# Shaping a nanobody around a proline on a bacterial monooxygenase

A proline sits in a helix on the surface of the target, a bacterial antibiotic biosynthesis monooxygenase. Its ring is rigid and nonpolar, and the surrounding site mixes hydrophobic side chains with asparagines and charged residues. The binder is a nanobody of 118 residues. All structures and binding outcomes here are computed predictions, and none comes from an experiment.

Target sequence: MTIVVSVKYVLKPGKRDELLSFVMDNVKNTRKENGNLAYSHYPSLENEQEMFVFEMWETLKDLENHINMPHYVAFDDRRKPLLESYEAQVYEATLCRSTNKAPRAN

Starting binder sequence: EVQLVESGGGLVQPGRSLTLSCAASGFAVSTNTMGWYRQAPGKQRELVAAIYGESIYDADSVKGRFTISRDNAKNSIYLQMNSLRPEDTALYYCARVIIIFLTLDPVWGQGTQVTVSS

The two are predicted to dock like this:
Amino acid sequence: MTIVVSVKYVLKPGKRDELLSFVMDNVKNTRKENGNLAYSHYPSLENEQEMFVFEMWETLKDLENHINMPHYVAFDDRRKPLLESYEAQVYEATLCRSTNKAPRAN
Amino acid sequence: EVQLVESGGGLVQPGRSLTLSCAASGFAVSTNTMGWYRQAPGKQRELVAAIYGESIYDADSVKGRFTISRDNAKNSIYLQMNSLRPEDTALYYCARVIIIFLTLDPVWGQGTQVTVSS
């Protein structure tokens, strides 16, 4: 079982460049945490105010430790005044299928 | 009955040092994320430093000058502020930062004023 987290947050108009100026520190530090299997923030191509986050963690305890980490607290504190909305779902997941095909070289 | 009581603020000249203290009751500082925030007049409250387990965060504006620490036996946290500048003038708050299932629920103290002036 792995823990999968899906986050969507919406920024106030015109705030994406400000958010992007400090998001990478959180991403780099999160990827160093014990039990992190995946973590990144993705700007939406369809809505410049919308951000998606995909996370994978080995255990729920690892996710709980993550949300207490000072680098995450600092990131969230800076993000909070820029937000219009935030929603997240946490799943216990079992891998059903995996495909790993490299594209052919040109 | 969670309480946080800050102390140690005051008026100091630029370049001097102060140590802020925060005594906590109703919970253990050792198992929580603890932080120091500050709010200057007309500005939003900002995180200055935080501590959780062995992990520490310092804001860029104070890096190298301020040091957060924790004394588990006294259930307290501290902020050592060195090389103080006029722009450090603010009301400083101790906080317990709790994120439960991706929801922030900070508990704040009353704050202690730090004024850095010639």

Numbering is sequential along each chain and follows no antibody scheme. At the start, the binder's CDR2 loop covers the proline, target Pro70, with Ala50, Tyr52, Ser55 and Tyr57. Binder Thr33 in CDR1 hydrogen-bonds to the backbone of target Asn68, while CDR3 reaches target Ile67, Tyr72, Val73 and Lys80. From the binder's framework, Tyr37 and Leu47 meet target Asp77. Each variant is made from the best design so far and compared with it.

## 1. Thr33→Leu

The Thr33→Leu substitution sharply reduces predicted affinity for the target. Threonine at this CDR1 position hydrogen-bonds to the backbone of target Asn68, whereas with leucine the binder has no reliable bound pose. Leucine is larger and lacks a hydroxyl, so either crowding or lost polarity could be responsible. The starting design stays.

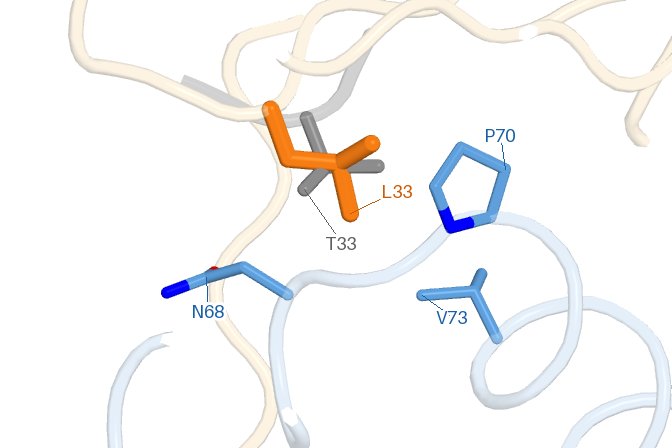
Thr33→Leu beside target Asn68, Pro70 and Val73, with the old side chain in gray, the new one in orange and target residues in blue. Each close-up shows one of several predicted models, with close polar atoms joined by dashes; the description keeps to bonds found in a majority of the models.

## 2. Ala50→Val + Tyr52→Leu + Ile100→Thr

The binder is changed by Ala50→Val + Tyr52→Leu + Ile100→Thr, and predicted binding is impaired. Binder Ala50 rests on target Pro70, and binder Tyr52 hydrogen-bonds to target Asn65 while lying across Asn68, Met69 and Pro70. Ile100 in CDR3 has no stable contact. The variant cannot be placed with confidence, perhaps because the aromatic ring is gone, and it is set aside.

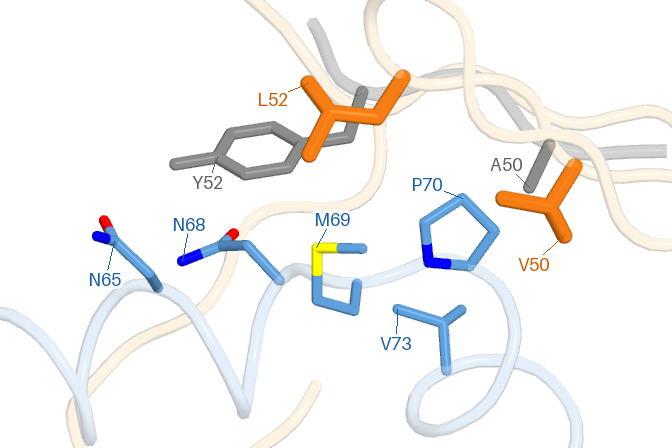
Tyr52→Leu and Ala50→Val with target Asn65, Asn68, Met69, Pro70 and Val73.

## 3. Thr33→Tyr + Ile56→Thr + Leu104→Arg

As I read the prediction, Thr33→Tyr + Ile56→Thr + Leu104→Arg is a large loss for binding. A bulky ring replaces the threonine bonded to target Asn68, and a positive charge replaces the leucine lying against target Lys80, itself positive. Binder Ile56 only grazes target Pro70. Crowding and repulsion are both plausible, but no dependable pose emerges to separate them. Nothing is kept.

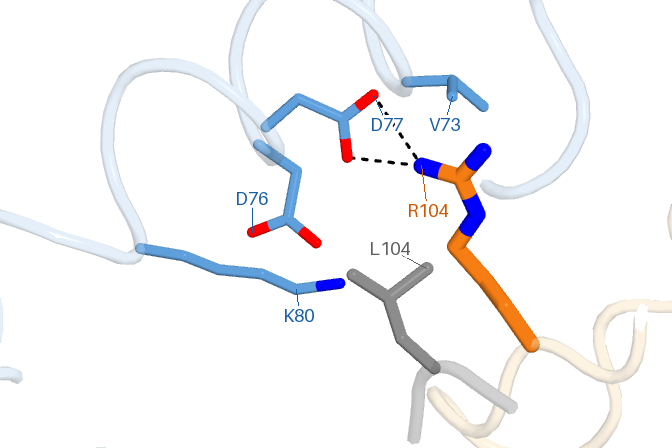
Leu104→Arg near target Val73, Asp76, Asp77 and Lys80.

## 4. Ile99→Val

Ile99→Val in the binder strengthens modelled binding to the target. This CDR3 isoleucine sits against target Ile67 and Tyr72, while valine, one carbon smaller, merely brushes Ile67. Reduced contact does not itself explain the gain, though the smaller side chain may let the loop settle more easily. Val99 is carried forward.

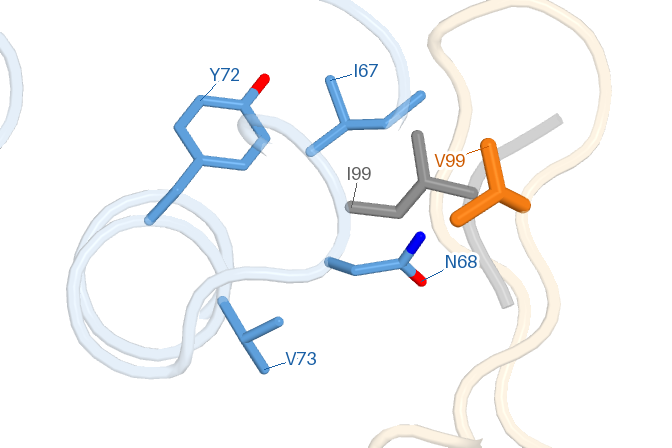
Ile99→Val beside target Ile67, Asn68, Tyr72 and Val73.

## 5. Tyr52→Val + Tyr57→Gly + Leu104→Tyr

The Tyr52→Val + Tyr57→Gly + Leu104→Tyr substitutions greatly reduce predicted affinity. Both CDR2 tyrosines lean on target Pro70, with Tyr57 also covering target Ala74, while binder Leu104 has no lasting contact in the best design so far. Stripping the rings from around the proline may be why no convincing complex forms. The changes are dropped.

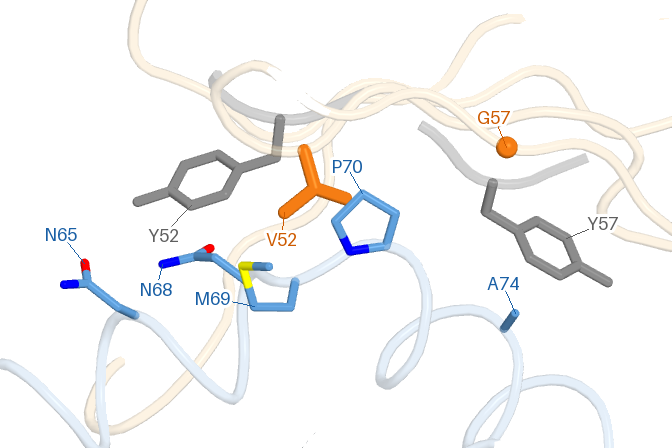
Tyr52→Val and Tyr57→Gly laid onto the earlier design's pose, near target Asn65, Pro70 and Ala74.

## 6. Ser55→Trp + Ile56→Tyr + Val97→Tyr

The binder is changed by Ser55→Trp + Ile56→Tyr + Val97→Tyr, with little net effect on computed binding. Binder Ser55 touches target Pro70, and tryptophan extends that reach to target Lys32, Glu33, Met69 and His71. Binder position 56 still skims Pro70, position 97 in CDR3 still meets target Val73, and the pose shifts. A wider footprint is not automatically a better one, and the variant is not kept.

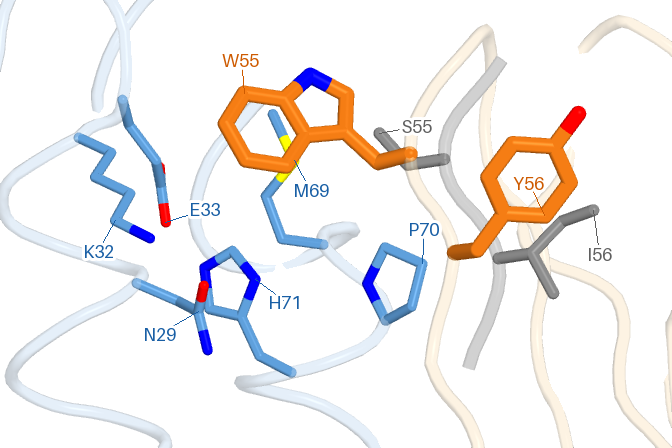
Ser55→Trp and Ile56→Tyr with target Lys32, Glu33, Met69, Pro70 and His71.

## 7. Thr33→His + Tyr57→Ile + Leu104→Lys

I read Thr33→His + Tyr57→Ile + Leu104→Lys as a heavy loss for predicted binding. Histidine puts a ring where threonine meets the backbone of target Asn68, and isoleucine removes the flat face over target Pro70 and Ala74. Lysine replaces a leucine that has no steady partner. Without a trustworthy pose, the loss cannot be apportioned. The best design so far stands.

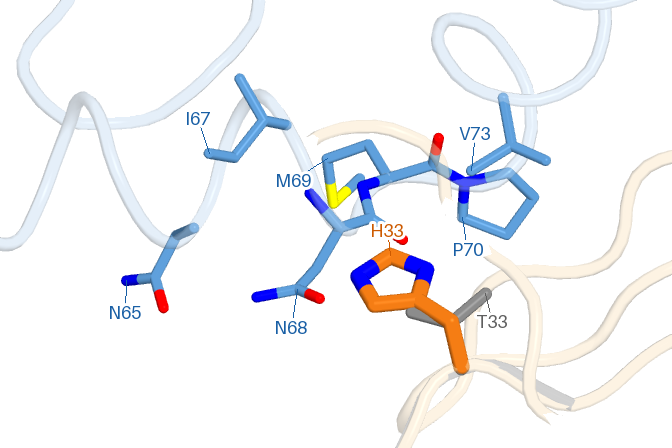
Thr33→His laid onto the earlier design's pose, near target Asn68, Pro70 and Val73.

## 8. Tyr57→Arg

Tyr57→Arg in the binder weakens predicted binding. Arginine stays against target Pro70 and forms a salt bridge with target Asp25, but gives up the tyrosine's contact with target Ala74. Surface salt bridges often yield little because water competes for both charges, so this one probably fails to repay the lost aromatic packing. Tyr57 stays.

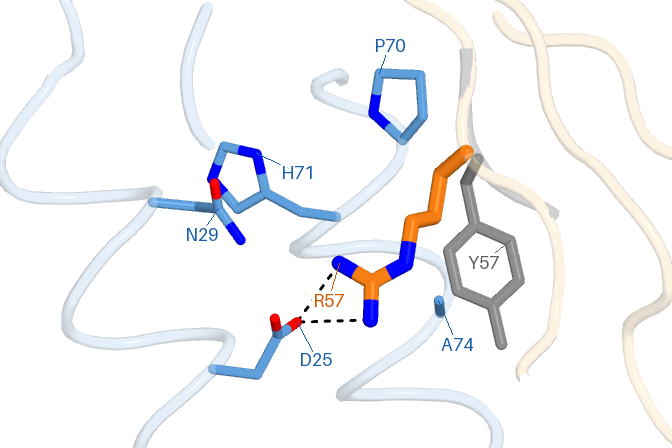
Tyr57→Arg with target Asp25, Pro70 and Ala74.

## 9. Thr33→Phe + Ser55→Glu + Tyr57→Phe

The Thr33→Phe + Ser55→Glu + Tyr57→Phe substitutions severely reduce computed affinity. Phenylalanine preserves the ring that covers target Pro70 and Ala74 from binder position 57, but at position 33 it adds bulk beside target Asn68. Glutamate brings a charge next to the nonpolar proline. These last two look more disruptive, although no reliable pose confirms it. None is retained.

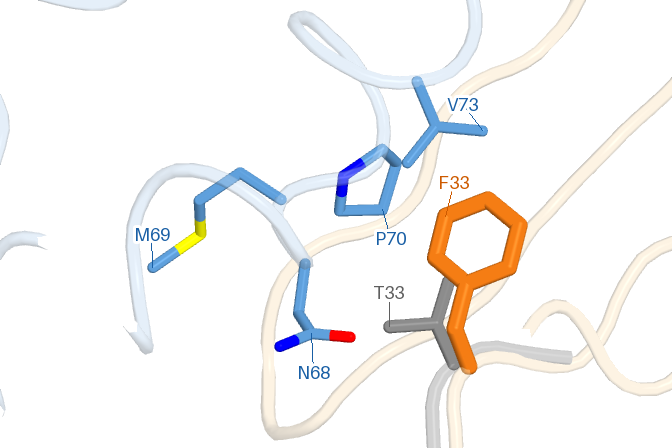
Thr33→Phe beside target Asn68, Met69, Pro70 and Val73.

## 10. Ala28→Thr + Phe101→Asn + Asp105→Glu

The binder is changed by Ala28→Thr + Phe101→Asn + Asp105→Glu, and predicted binding is enhanced. Positions 28 in CDR1 and 101 in CDR3 make no stable target contact before or after, and the new Glu105 only just reaches target Lys80.

Elsewhere, binder Leu104 gains contact with target Ile67. In this design it also lies against target Tyr72, Val73 and Asp76, with a backbone hydrogen bond to Lys80. This suggests an indirect effect on how CDR3 sits, with no single change earning the credit. All three are carried forward.

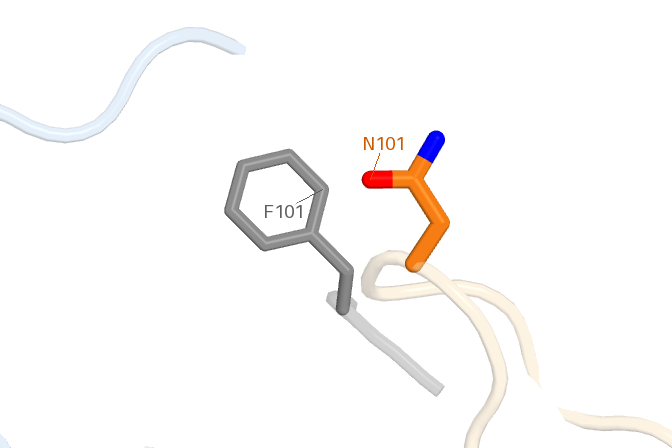
Phe101→Asn, with no target residue close enough to be drawn.

## 11. Ala50→Ile + Ile56→Val + Val99→Asn

The way I see it, Ala50→Ile + Ile56→Val + Val99→Asn is a non-event for modelled binding. Binder Ile50 reaches target Val73 as well as Pro70, binder Val56 still grazes Pro70, and binder Asn99 meets target Ile67 as valine now does. However, binder Thr33 loses its bond to target Asn68, and framework Leu47 lets go of target Val73 and Asp77. Gains and losses may cancel, and the changes are left behind.

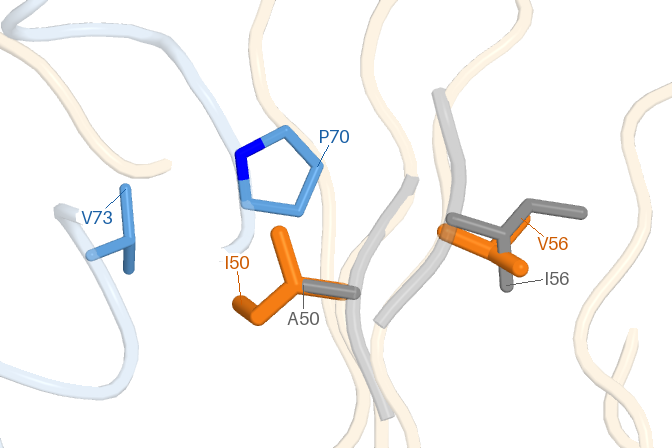
Ala50→Ile and Ile56→Val with target Pro70 and Val73.

## 12. Ile51→Thr + Tyr52→Pro + Ser55→Arg

Ile51→Thr + Tyr52→Pro + Ser55→Arg in the binder greatly weakens expected binding. All three original CDR2 residues touch target Pro70, Ile51 only faintly. Proline removes the tyrosine's ring and its bond to target Asn65, and may distort the loop, while arginine adds bulk and charge. The variant finds no well-defined position on the target and is discarded.

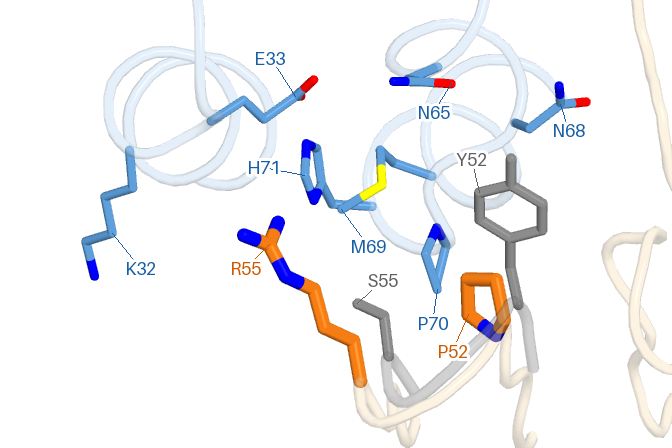
Tyr52→Pro and Ser55→Arg near target Glu33, Asn65, Met69 and Pro70.

## 13. Leu104→Phe

The Leu104→Phe substitution sharply reduces predicted affinity. Like leucine, phenylalanine at this CDR3 position contacts target Ile67, Tyr72, Val73 and Asp76 and keeps the backbone bond to Lys80. Binder Leu102 even gains contact with target Ile67. The contacts therefore do not explain the loss, though a rigid ring may fit this patch less comfortably. Leu104 stays.

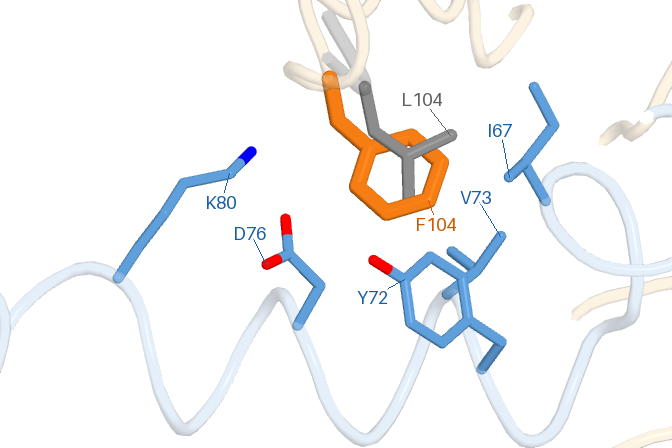
Leu104→Phe among target Ile67, Tyr72, Val73, Asp76 and Lys80.

## 14. Tyr52→Trp + Tyr57→Phe + Leu104→Glu

The binder is changed by Tyr52→Trp + Tyr57→Phe + Leu104→Glu, and computed binding stays about level. Tryptophan covers the same target residues as Tyr52 without the hydrogen bond to Asn65, and phenylalanine still covers target Pro70 and Ala74. The rings may thus matter more than their hydroxyls.

Binder Glu104 loses the leucine's contacts, but binder Ile98 takes up a backbone bond to target Lys80. Binder Val99 moves from target Ile67 to Tyr72, and binder Thr33 trades its bond to target Asn68 for contact with Val73. This rearrangement may compensate. The variant is not adopted.

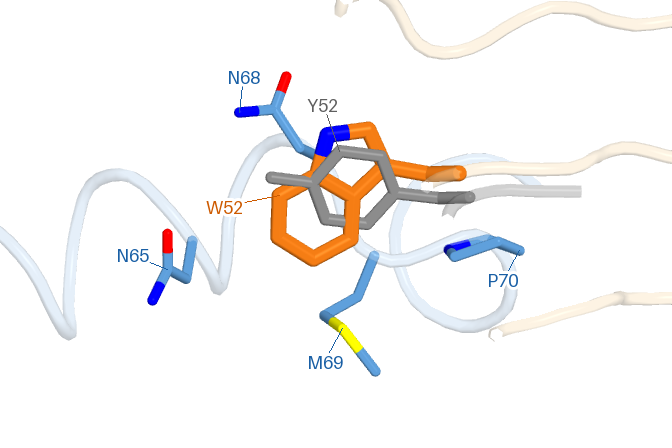
Tyr52→Trp against target Asn65, Asn68, Met69 and Pro70.

## 15. Ala50→Leu + Ile100→Val + Pro106→Asn

As I read the prediction, Ala50→Leu + Ile100→Val + Pro106→Asn is a gain for binding. Where alanine touches only target Pro70, leucine spreads over Pro70, Val73 and Ala74. Neither new CDR3 residue holds a steady contact, and framework Leu47 gives up target Val73 and its backbone bond to Asp77. Fuller coverage of the hydrophobic patch is the likeliest cause, although Leu50 is not tested alone. All three changes are carried forward.

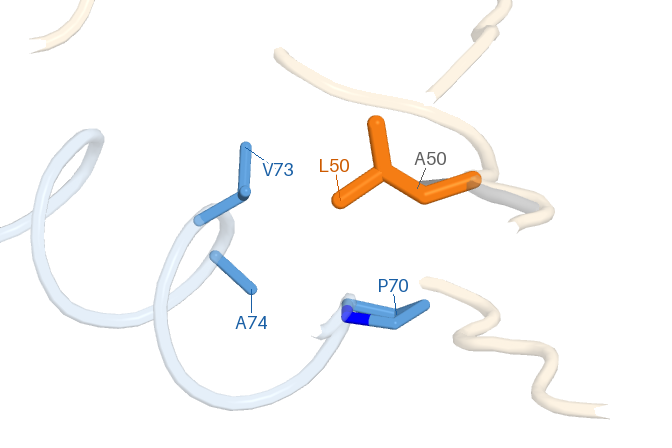
Ala50→Leu against target Pro70, Val73 and Ala74.

## 16. Leu50→Phe + Ile51→Phe + Tyr52→Thr

Leu50→Phe + Ile51→Phe + Tyr52→Thr in the binder drastically weakens modelled binding. Rings replace the leucine on target Pro70, Val73 and Ala74 and the isoleucine that skims Pro70. Threonine is probably too short to span target Asn65 to Pro70 as tyrosine does. No credible pose results, suggesting that aromatic bulk cannot simply be moved along CDR2. Nothing is kept.

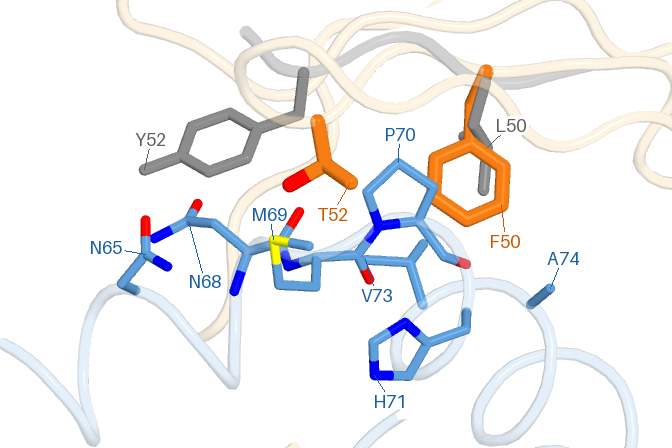
Tyr52→Thr and Leu50→Phe laid onto the earlier design's pose, near target Asn65, Pro70, Val73 and Ala74.

## 17. Thr33→Asn + Ser55→Ala + Ile56→Leu

The Thr33→Asn + Ser55→Ala + Ile56→Leu substitutions greatly reduce predicted affinity. Locally little alters: asparagine keeps the bond to target Asn68, alanine stays on target Pro70, and leucine loses only a marginal touch. Yet binder Leu50 leaves target Ala74, binder Tyr52 loses its bond to target Asn65, and binder Tyr57 comes off Pro70. This loosening of CDR2 apparently outweighs new contacts from binder Leu47 and Leu102. The variant is dropped.

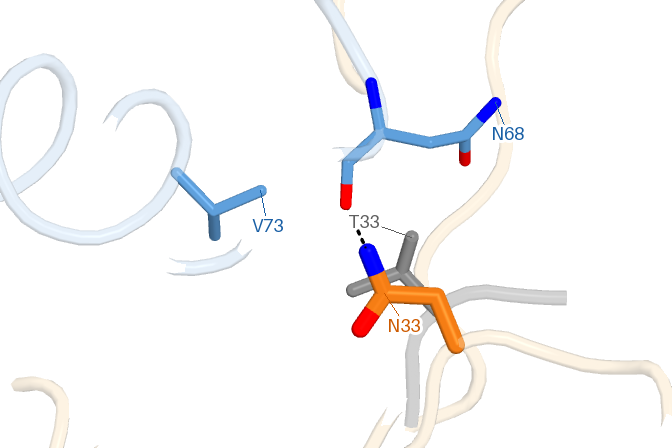
Thr33→Asn beside target Asn68 and Val73.

## 18. Tyr52→Asp

The binder is changed by Tyr52→Asp, and predicted binding is severely impaired. Aspartate still touches target Pro70 but loses Asn65, Asn68 and Met69, and binder Ser55 and Tyr57 slip off the proline. New contacts, including a salt bridge from binder Asp60 to target Arg78, do not make up for it. This single change suggests that the ring both covers the target and helps seat its neighbors. Tyr52 stays.

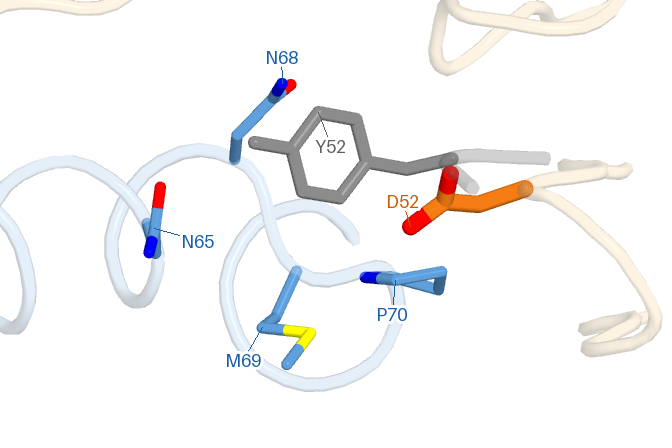
Tyr52→Asp with target Asn65, Asn68, Met69 and Pro70.

## 19. Leu50→Arg + Val99→Gln + Leu104→Ile

I read Leu50→Arg + Val99→Gln + Leu104→Ile as a large loss for computed binding. Arginine brings charge to the nonpolar patch of target Pro70, Val73 and Ala74, and glutamine brings polarity to target Ile67. Isoleucine alters the branching of the side chain lying on target Tyr72 and its neighbors. Any of these could hurt, and the pose is too uncertain to say which. None is retained.

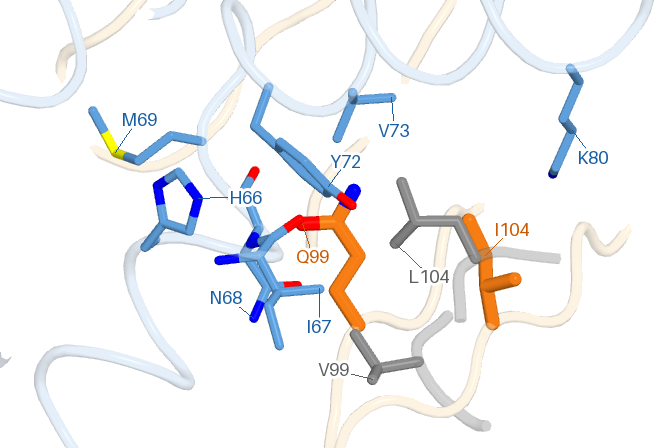
Leu104→Ile and Val99→Gln laid onto the earlier design's pose, near target Ile67, Tyr72, Val73 and Lys80.

## The resulting design

The best design overall is variant 15, which differs from the start by Ala28→Thr + Ala50→Leu + Ile99→Val + Ile100→Val + Phe101→Asn + Asp105→Glu + Pro106→Asn. Its predicted binding is far better than that of the starting design, and its interface is modelled with confidence.

Final binder sequence: EVQLVESGGGLVQPGRSLTLSCAASGFTVSTNTMGWYRQAPGKQRELVALIYGESIYDADSVKGRFTISRDNAKNSIYLQMNSLRPEDTALYYCARVIVVNLTLENVWGQGTQVTVSS

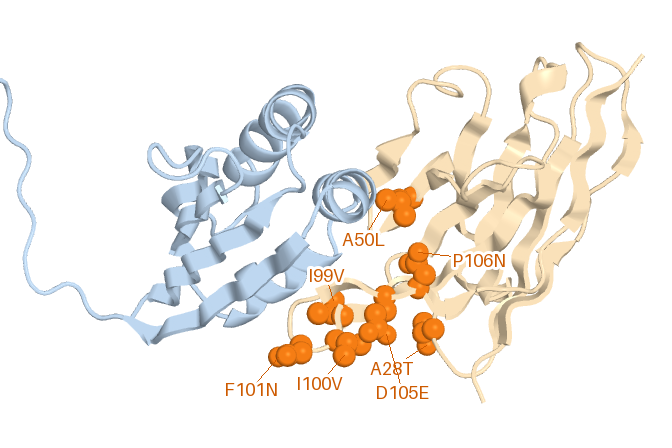
The whole final complex, with the target in pale blue, the binder in pale orange and side chains that differ from the start as orange spheres.

## What this target wants from a binder

The predictions favor a largely nonpolar CDR2 cradle around target Pro70. Binder position 52 calls for a large aromatic side chain spanning target Asn65 to Pro70: tyrosine, or tryptophan in one combination. Position 57 also prefers a ring, lying over target Pro70 and Ala74. Leucine at binder position 50 extends coverage along the helix, though its support comes from a combined change.

In CDR1, the predictions favor compact Thr33 beside the backbone of target Asn68. Every variant with a larger residue there fares far worse, while two variants that keep threonine but lose its hydrogen bond hold level, so size may matter more than the bond.

In CDR3, they favor modest aliphatic side chains: Val99 on target Ile67, and Leu104 across target Ile67, Tyr72, Val73 and Asp76, with its backbone bonded to Lys80. Binder Val97 and Leu102 add contacts with target Val73 and Val90, respectively.

They disfavor bulk at binder position 33, loss of the rings at 52 and 57, and phenylalanine at 104. Charged replacements around the target's proline also fare poorly, even when a new salt bridge forms.